# Designing a minibinder for Nocardia DprA

The target is the DNA-processing protein DprA from Nocardia.

Target sequence: MRGSARLDTLTGRAITVTGSRAATGYGRTVTGRFAAELTTLGWNVVAGSAYGVAAAAHKAALAEHGSPVAVLAAGIDVAHPPGHSGLLATIATSGLLVSEYPPGTSVTRARRRAQTRLLAALSRAVLIIESTPGGEPAAIAAHAVRHRVPVFAVPGPVTSATTALPHELIATGRARLIISGRDIHHFLR

Starting binder sequence: MRAYESLRELARAYDQLIILSSSRRNADDVIRAADRDFRLEHAGRIRYGGYEVPARNYRVSDDRYLLVIPRPRDVPVGAPAELPPPFRIRR

The two are predicted to dock like this:
């Protein structure tokens, strides 16, 4: 009995943090701050295994002794990108690795696109830090909207290509603008 | 206002999920939920990067599976894994 309701600390307390693989300094800083805040408030960070925003989110959650969840677009035994083998090992130790694919499965563009559904589905909310409109975070946001998972987005400089998706989502009412991880916490309580 | 309420609902939405953790607490929580909600099809050992590690394979429905790998700490991530024949997953 306790298992179903309690075991959902992963799904019931999870927030997906997503954004550009080529994060700006601002994007990395904001990701780190918000992911740390969410972790200290008891939320579990969910992210893919890529460089950029995903990596910053995982590192911040780990620094706060959280239990992050990494979703892989490859088999559970494939460290992609290769530079993240250490990060993924640390996530496995403190949190979970999750994959839809059999061992040995390599990453492909199609599999990265397909994992966007799981990234939205695992979580109570999706936080978009930085992305162009055609990036994978846009697909995650679209899945979240379809499944009535709230979407949050951060403001950024209008001169940056990576603020295009966050600003579009905010302007069209598909995401709520936030300036702290506490904003997400208060909305979801 | 939630996508999925439980591991049960999440696992039923995907052809398969494979979950790996070296966190004893997290792995035990997943196993406990899976033992309650799904049919344990096979529990045994797999090769993971030259190590033998435990694994539990659950049937979620006729063609949907959950594989849980409570990885001993210090086994590297990214090392090749081999699933012997009794394990059932989709390719």
């Amino acid at each position: 009995m306790r298992g179903s309701a309690r075991l959902d600390t992963l799904t019931g307390r999870a927030i997906t943090v997503t954004g550009s693989r080529a994060a700006t300094g601002y994007g990395r800083t904001v990701t780190g701050r918000f992911a740390a805040e969410l972790t200290t408030l008891g939320w579990n960070v969910v992210a893919g295994s890529a460089y950029g925003v995903a990596a910053a989110a995982h590192k911040a959650a780990l620094a706060e002794h959280g239990s992050p969840v990494a979703v892989l677009a490859a088999g559970i035994d494939v460290a992609h990108p290769p530079g993240h083998s250490g990060l993924l090992a640390t996530i496995a130790t403190s949190g979970l690795l999750v994959s839809e694919y059999p061992p040995g499965t390599s990453v492909t563009r199609a599999r990265r696109r397909a994992q966007t559904r799981l990234l939205a589905a695992l979580s109570r909310a999706v936080l978009i830090i930085e992305s162009t409109p055609g990036g994978e975070p846009a697909a995650i946001a679209a899945h979240a909207v379809r499944h009535r998972v709230p979407v949050f987005a951060v403001p950024g400089p209008v001169t940056s290509a990576t603020t295009a998706l966050p600003h579009e989502l905010i302007a069209t009412g598909r995401a709520r603008l936030i300036i702290s991880g506490r904003d997400i916490h208060h909305f979801l309580r | 206002m939630r996508a999925y309420e439980s591991l049960r609902e999440l696992a039923r939405a995907y052809d398969q999920l494979i979950i790996l953790s070296s966190s004893r607490r997290n792995a035990d929580d997943v196993i406990r939920a899976a033992d309650r909600d799904f049919r344990l099809e096979h529990a045994g050992r797999i090769r993971y990067g030259g190590y033998e590690v435990p694994a539990r394979n659950y049937r979620v429905s006729d063609d949907r599976y959950l594989l849980v790998i409570p990885r001993p700490r210090d086994v590297p991530v990214g090392a090749p894994a081999e699933l012997p024949p009794p394990f059932r997953i989709r390719r």

All structures here are computer models of the binder with its target, and all outcomes are predictions drawn from them, not measurements.

## The binder's loops and their neighbors

What does S23T do in the loop after the binder's first strand? S23 makes a backbone hydrogen bond with target T93. Predicted binding is far weaker, and the variant has no reliable placement on the target. Threonine branches close to the backbone, which may strain this turn.

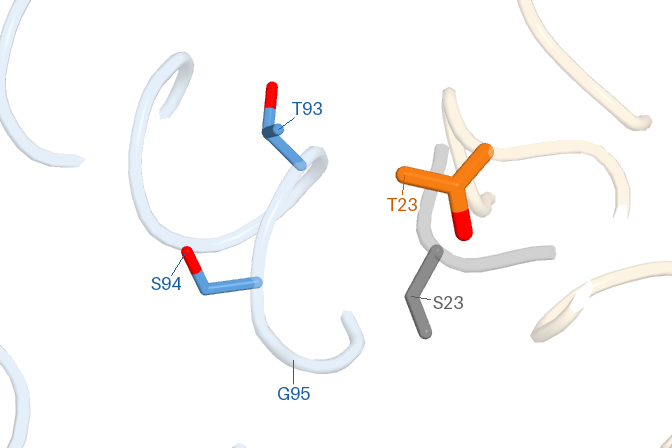
S23T near target T93, S94 and G95, with the old side chain gray, the new one orange and target residues blue. Throughout, dashed lines are the polar contacts of just the one model drawn; only those that persist from model to model count as bonds in the text.

How do S6Y, Y48R and R90F fare together? Binder Y48 rests against target D77, while S6 grazes target D8 and T11, and R90 grazes target P102. The variant comes out far behind in the prediction. No convincing complex emerges, so although arginine could in principle pair with D77, the three effects cannot be separated.

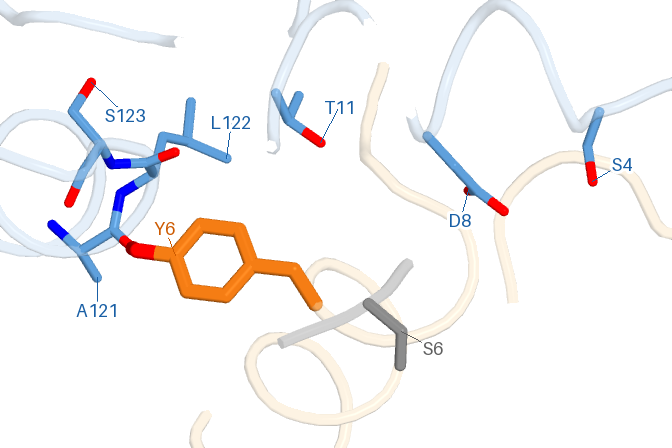
S6Y, shown with target D8, T11, A121 and L122.

What happens with M1H, Y4R and V77T? Binder M1 lies against target P150 and F187, Y4 against target A121, and V77 against target L88, A89 and L97. The set is expected to hurt greatly, and the binder's position becomes uncertain. Each substitution brings a more polar group to a nonpolar surface, a plausible shared cost.

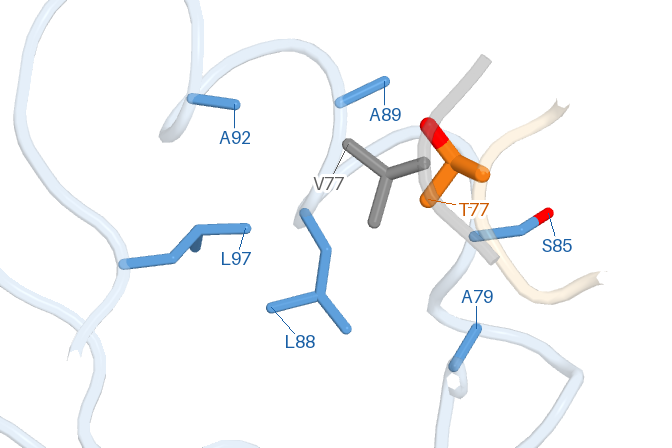
V77T beside target L88, A89, A92 and L97.

Does S22R make a difference? Binder S22 meets target A92 through a backbone hydrogen bond. Predicted binding is stronger, and this becomes the best design so far. R22 keeps that bond and lies against target A92 and T93, although binder S23 loses its bond to T93. The long arginine side chain probably covers surface that serine cannot reach.

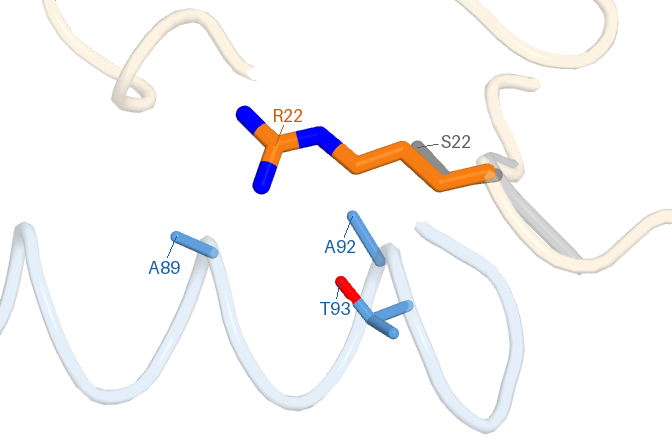
S22R next to target A89, A92 and T93.

With R22 in place, what follows from A3K, L7F and L83M? Binder A3 skims target A121, S123, H147 and V149, binder L7 contacts the target's own L7, and L83 sits on target P103. This variant falls far behind in the prediction. It yields no dependable bound arrangement, so the contacts cannot say whether charge or shape is responsible.

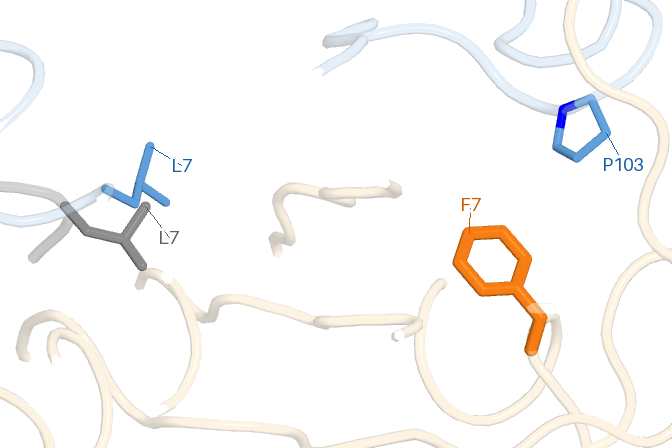
L7F, overlaid on the earlier design's pose, with target L7 and P103.

What about A3P with Y48W? Binder A3 has only glancing contacts around target A121 and V149, and Y48 now just brushes target I76 and D77. The pair comes out ahead in the prediction, and both join R22 in the best design so far. P3 settles against A121 and V149, and W48 against I76 and D77. Binder V75 gains target A89 and A92, while V30 leaves target L96. Proline may steady its loop and tryptophan offers a broader face, but neither is tested alone.

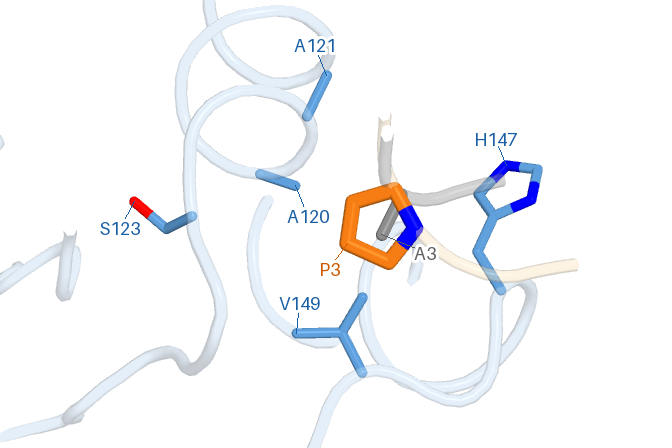
A3P among target A121, S123, H147 and V149.

## The second helix, the strands and nearby positions

What does the charge reversal D29R do in the binder's second helix? D29 makes only faint contact with target S4 and L7. Predicted binding is much weaker. R29 merely grazes target L7 and T9, and binder R36 gains a salt bridge to target D8. Elsewhere, binder Q16 loses its packing against target E100, and V75 leaves target A89 and A92. Those distant losses suggest a shift in how the binder sits.

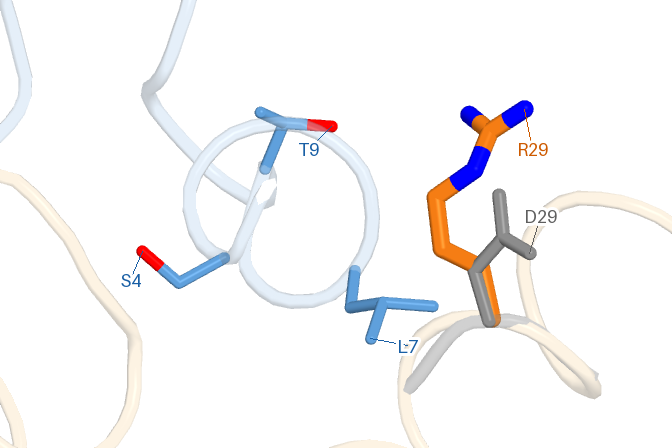
D29R near target S4, L7 and T9.

How does the design respond to I18Y and N26S? Binder I18, in the first strand, contacts target I76 and pairs with the backbone of target S99. Binder N26 hydrogen-bonds to the backbone of target S94. The pair is expected to hurt badly. Y18 keeps the old contacts and spreads across target S99 through P103, while S26 rests on target G95 and L96. Binder Q16 and V75 again lose packing, so the larger ring may gain its contacts at the expense of the overall fit.

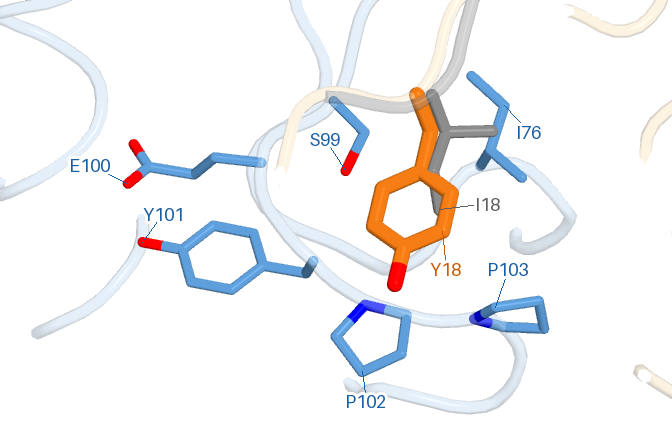
I18Y with target I76 and the stretch from S99 to P103.

And N26D on its own? The amide of binder N26 can donate a hydrogen bond to the target backbone at S94. The variant lands far behind in the prediction, without a trustworthy docked position. Aspartate is similar in size but charged and unable to donate that bond, which may matter in this particular background.

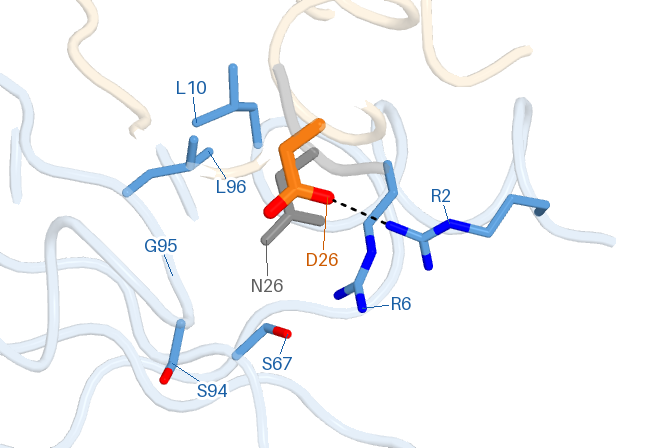
N26D near target S67, S94, G95 and L96.

Where do E5V, L7K and W48F lead? Binder E5 grazes target T11, binder L7 touches target L7, and W48 covers target I76 and D77. Predicted binding drops sharply, and the complex is too uncertain to read. A charge at a leucine contact and a smaller ring at position 48 are both possible causes.

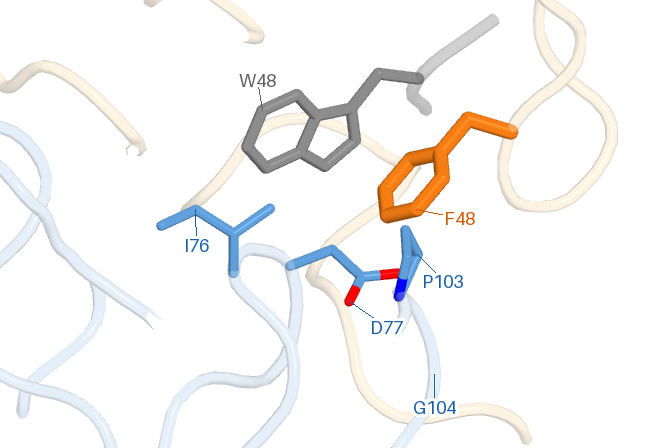
W48F, overlaid on the earlier design's pose, with target I76, D77 and P103.

## The first strand and the surrounding contacts

Do the nonpolar substitutions I19L and I69F matter? Binder I19 lies on target L96 and V98, while I69, in the fourth strand, hardly reaches target I76. Predicted binding is about the same, and neither is kept. L19 retains only V98, F69 now meets I76, and binder I18 adds packing on target S99 as Q16 loses it on target E100. The gains and losses may cancel.

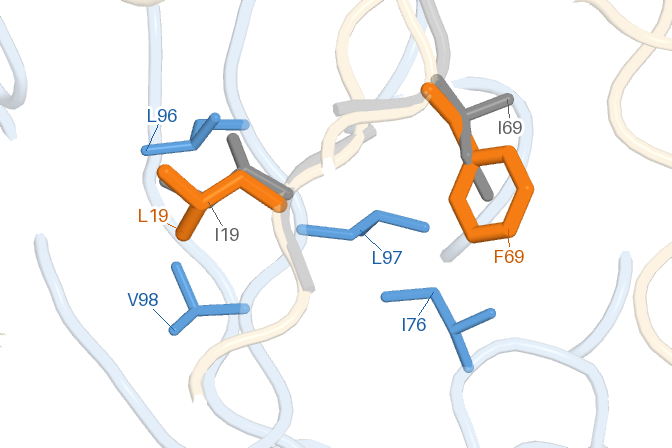
I19L and I69F beside target I76, L96 and V98.

What comes of A13D, A79G and L83M? Binder A13 lightly touches target R117, binder A79 skims target D77, and L83 rests on target P103. The variant comes out behind in the prediction. D13 makes a backbone hydrogen bond to R117, and G79 and M83 keep the earlier contacts. Despite gains elsewhere, binder A81 loses its bond to D77 and V77 leaves target L88, perhaps because glycine loosens their loop.

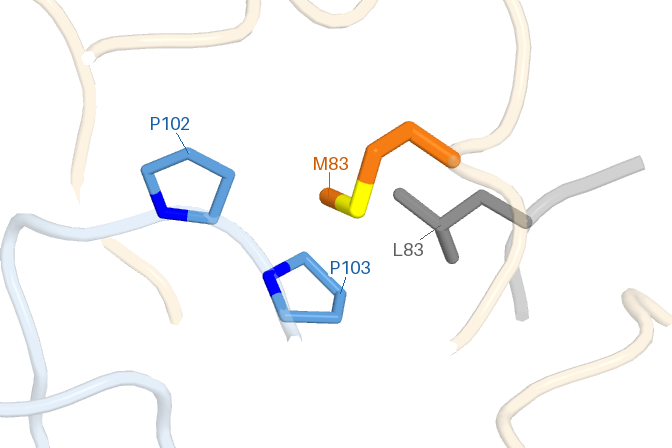
L83M next to target P102 and P103.

What is the effect of L20F, A33Y and V75I? Binder L20 contacts target I76 and L97 and pairs with the L97 backbone. Binder A33 touches target L7, and V75 touches target A89 and A92. Together they are expected to hurt severely. F20 adds A92 and Y33 stays on target L7, but I75 has no lasting contact. The phenylalanine may displace position 75 from A92, though the triple change leaves this open.

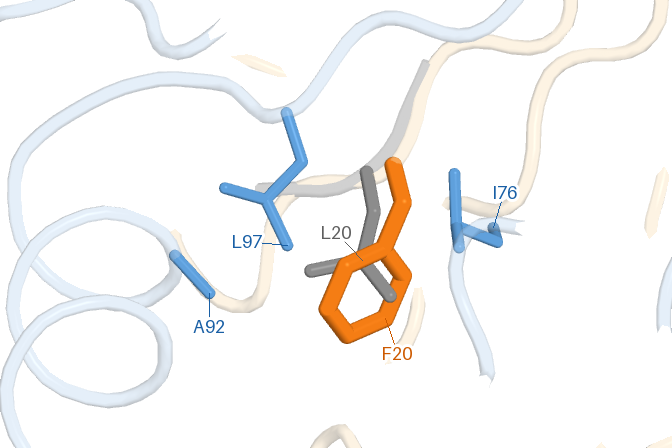
L20F among target I76, A92 and L97.

How about P3V, A13E and I18F? Binder P3 sits on target A121 and V149, A13 grazes target R117, and I18 contacts target I76 while bonding to target S99. Predicted binding is far weaker. E13 forms a salt bridge with R117, but V3 loses steady contact. F18 keeps its backbone bond while trading I76 for target E100 through P103. Both variants with a ring at 18 fare poorly, hinting that isoleucine fits better, though neither isolates it.

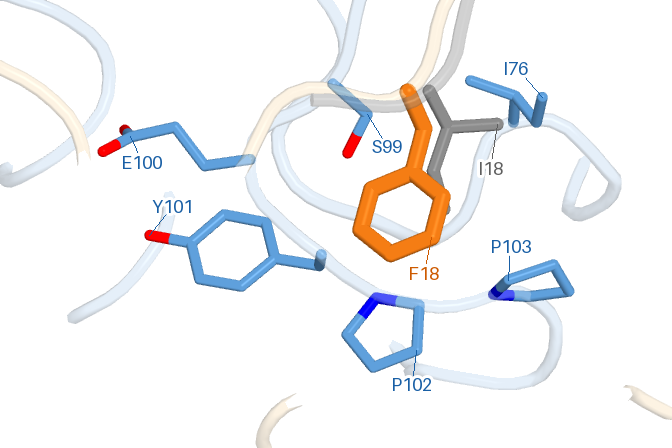
I18F with target I76, S99, Y101 and P103.

## The second helix and the target's N-terminal region

Does R25L change anything? Binder R25, in the second helix, has no persistent contact with the target. The substitution is expected to hurt. L25 just brushes target R6, and binder L10 gains contact with target L118. These contacts do not explain the decline.

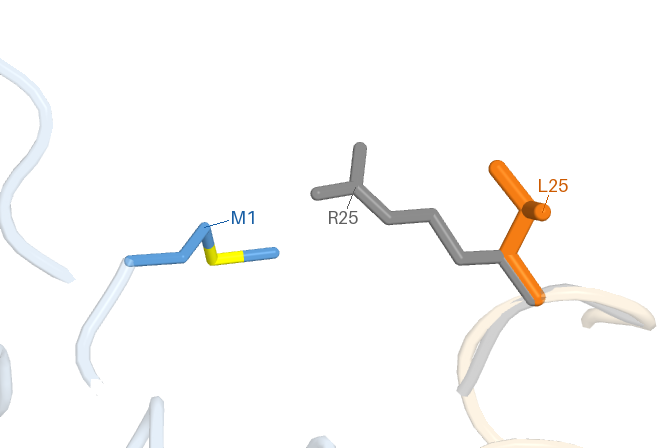
R25L, shown with target M1.

What happens when N26D and D29R are combined with R71L? Binder N26 bonds to the backbone of target S94, D29 grazes target S4 and L7, and the loop residue R71 has no steady partner on the target. Predicted binding is stronger, and all three enter the best design so far. R29 now lies against target T9 and hydrogen-bonds to the backbone of target T9 and L10. D26 only skims the S94 region, and L71 makes no lasting contact. Binder Y14 and S23 gain bonds to target L118 and A92 respectively, while S21 and V75 lose packing.

N26D and D29R each fall far behind alone, so their effects depend on context. The helix may sit differently, letting arginine reach the backbone, but the contacts do not reveal what R71L contributes.

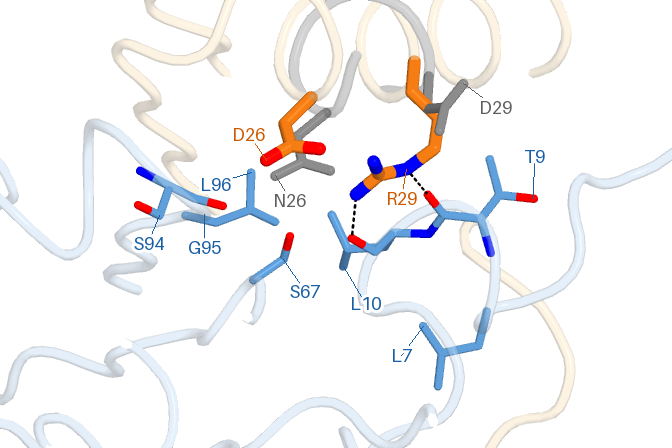
N26D and D29R near target T9, L10, S94 and L96.

What do E5K and the reversion D26N bring? Binder E5 now pairs with the backbone of target L7, and D26 lightly touches target S67 and S94 through L96. The variant comes out roughly level in the prediction and is not carried forward. K5 makes a backbone hydrogen bond to target T11 and N26 regains its S94 bond, while binder M1 and R29 lose packing on target R148 and T9. Aspartate at 26 therefore seems dispensable here, at least alongside K5.

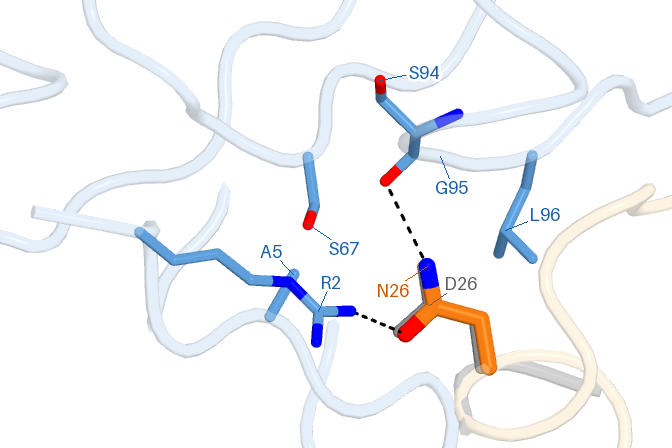
D26N beside target S67, S94, G95 and L96.

## The whole interface

The best design overall carries A3P, S22R, N26D, D29R, Y48W and R71L. Its predicted binding is far stronger than that of the starting design, and its interface is modeled with confidence.

Its sequence: MRPYESLRELARAYDQLIILSRSRRDADRVIRAADRDFRLEHAGRIRWGGYEVPARNYRVSDDRYLLVIPLPRDVPVGAPAELPPPFRIRR

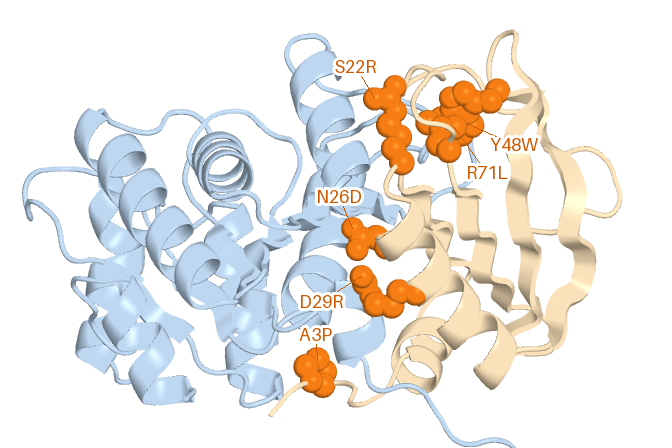
The whole final complex, with the target pale blue, the binder pale orange and side chains that differ from the start as orange spheres.

The predictions favor a binder strand that pairs with the target backbone at L97 and S99, with aliphatic side chains at binder positions 17 to 20 covering target I76, L96 to V98 and L118. Nearby, the ring of binder Y14 lies against target E100, R117 and L118, and binder Q16 bonds to the E100 backbone.

Around this core they favor arginine at 22, against target A92 and T93, the only gain traced to a single substitution. Proline at 3, near target A121, and tryptophan at 48, on target I76 and D77, are favored as a pair. Arginine at 29 can reach the target backbone at T9 and L10, but is expected to help only in combination.

The predictions argue against threonine at binder position 23, leucine at 25, and N26D or D29R alone. With less certainty, because these substitutions come in groups, they also disfavor aromatic rings at 18 and 20 and polar or charged replacements for the nonpolar contacts at 1, 4, 7 and 77. An added contact or salt bridge is not enough by itself, and should be weighed against what the rest of the modeled interface gives up.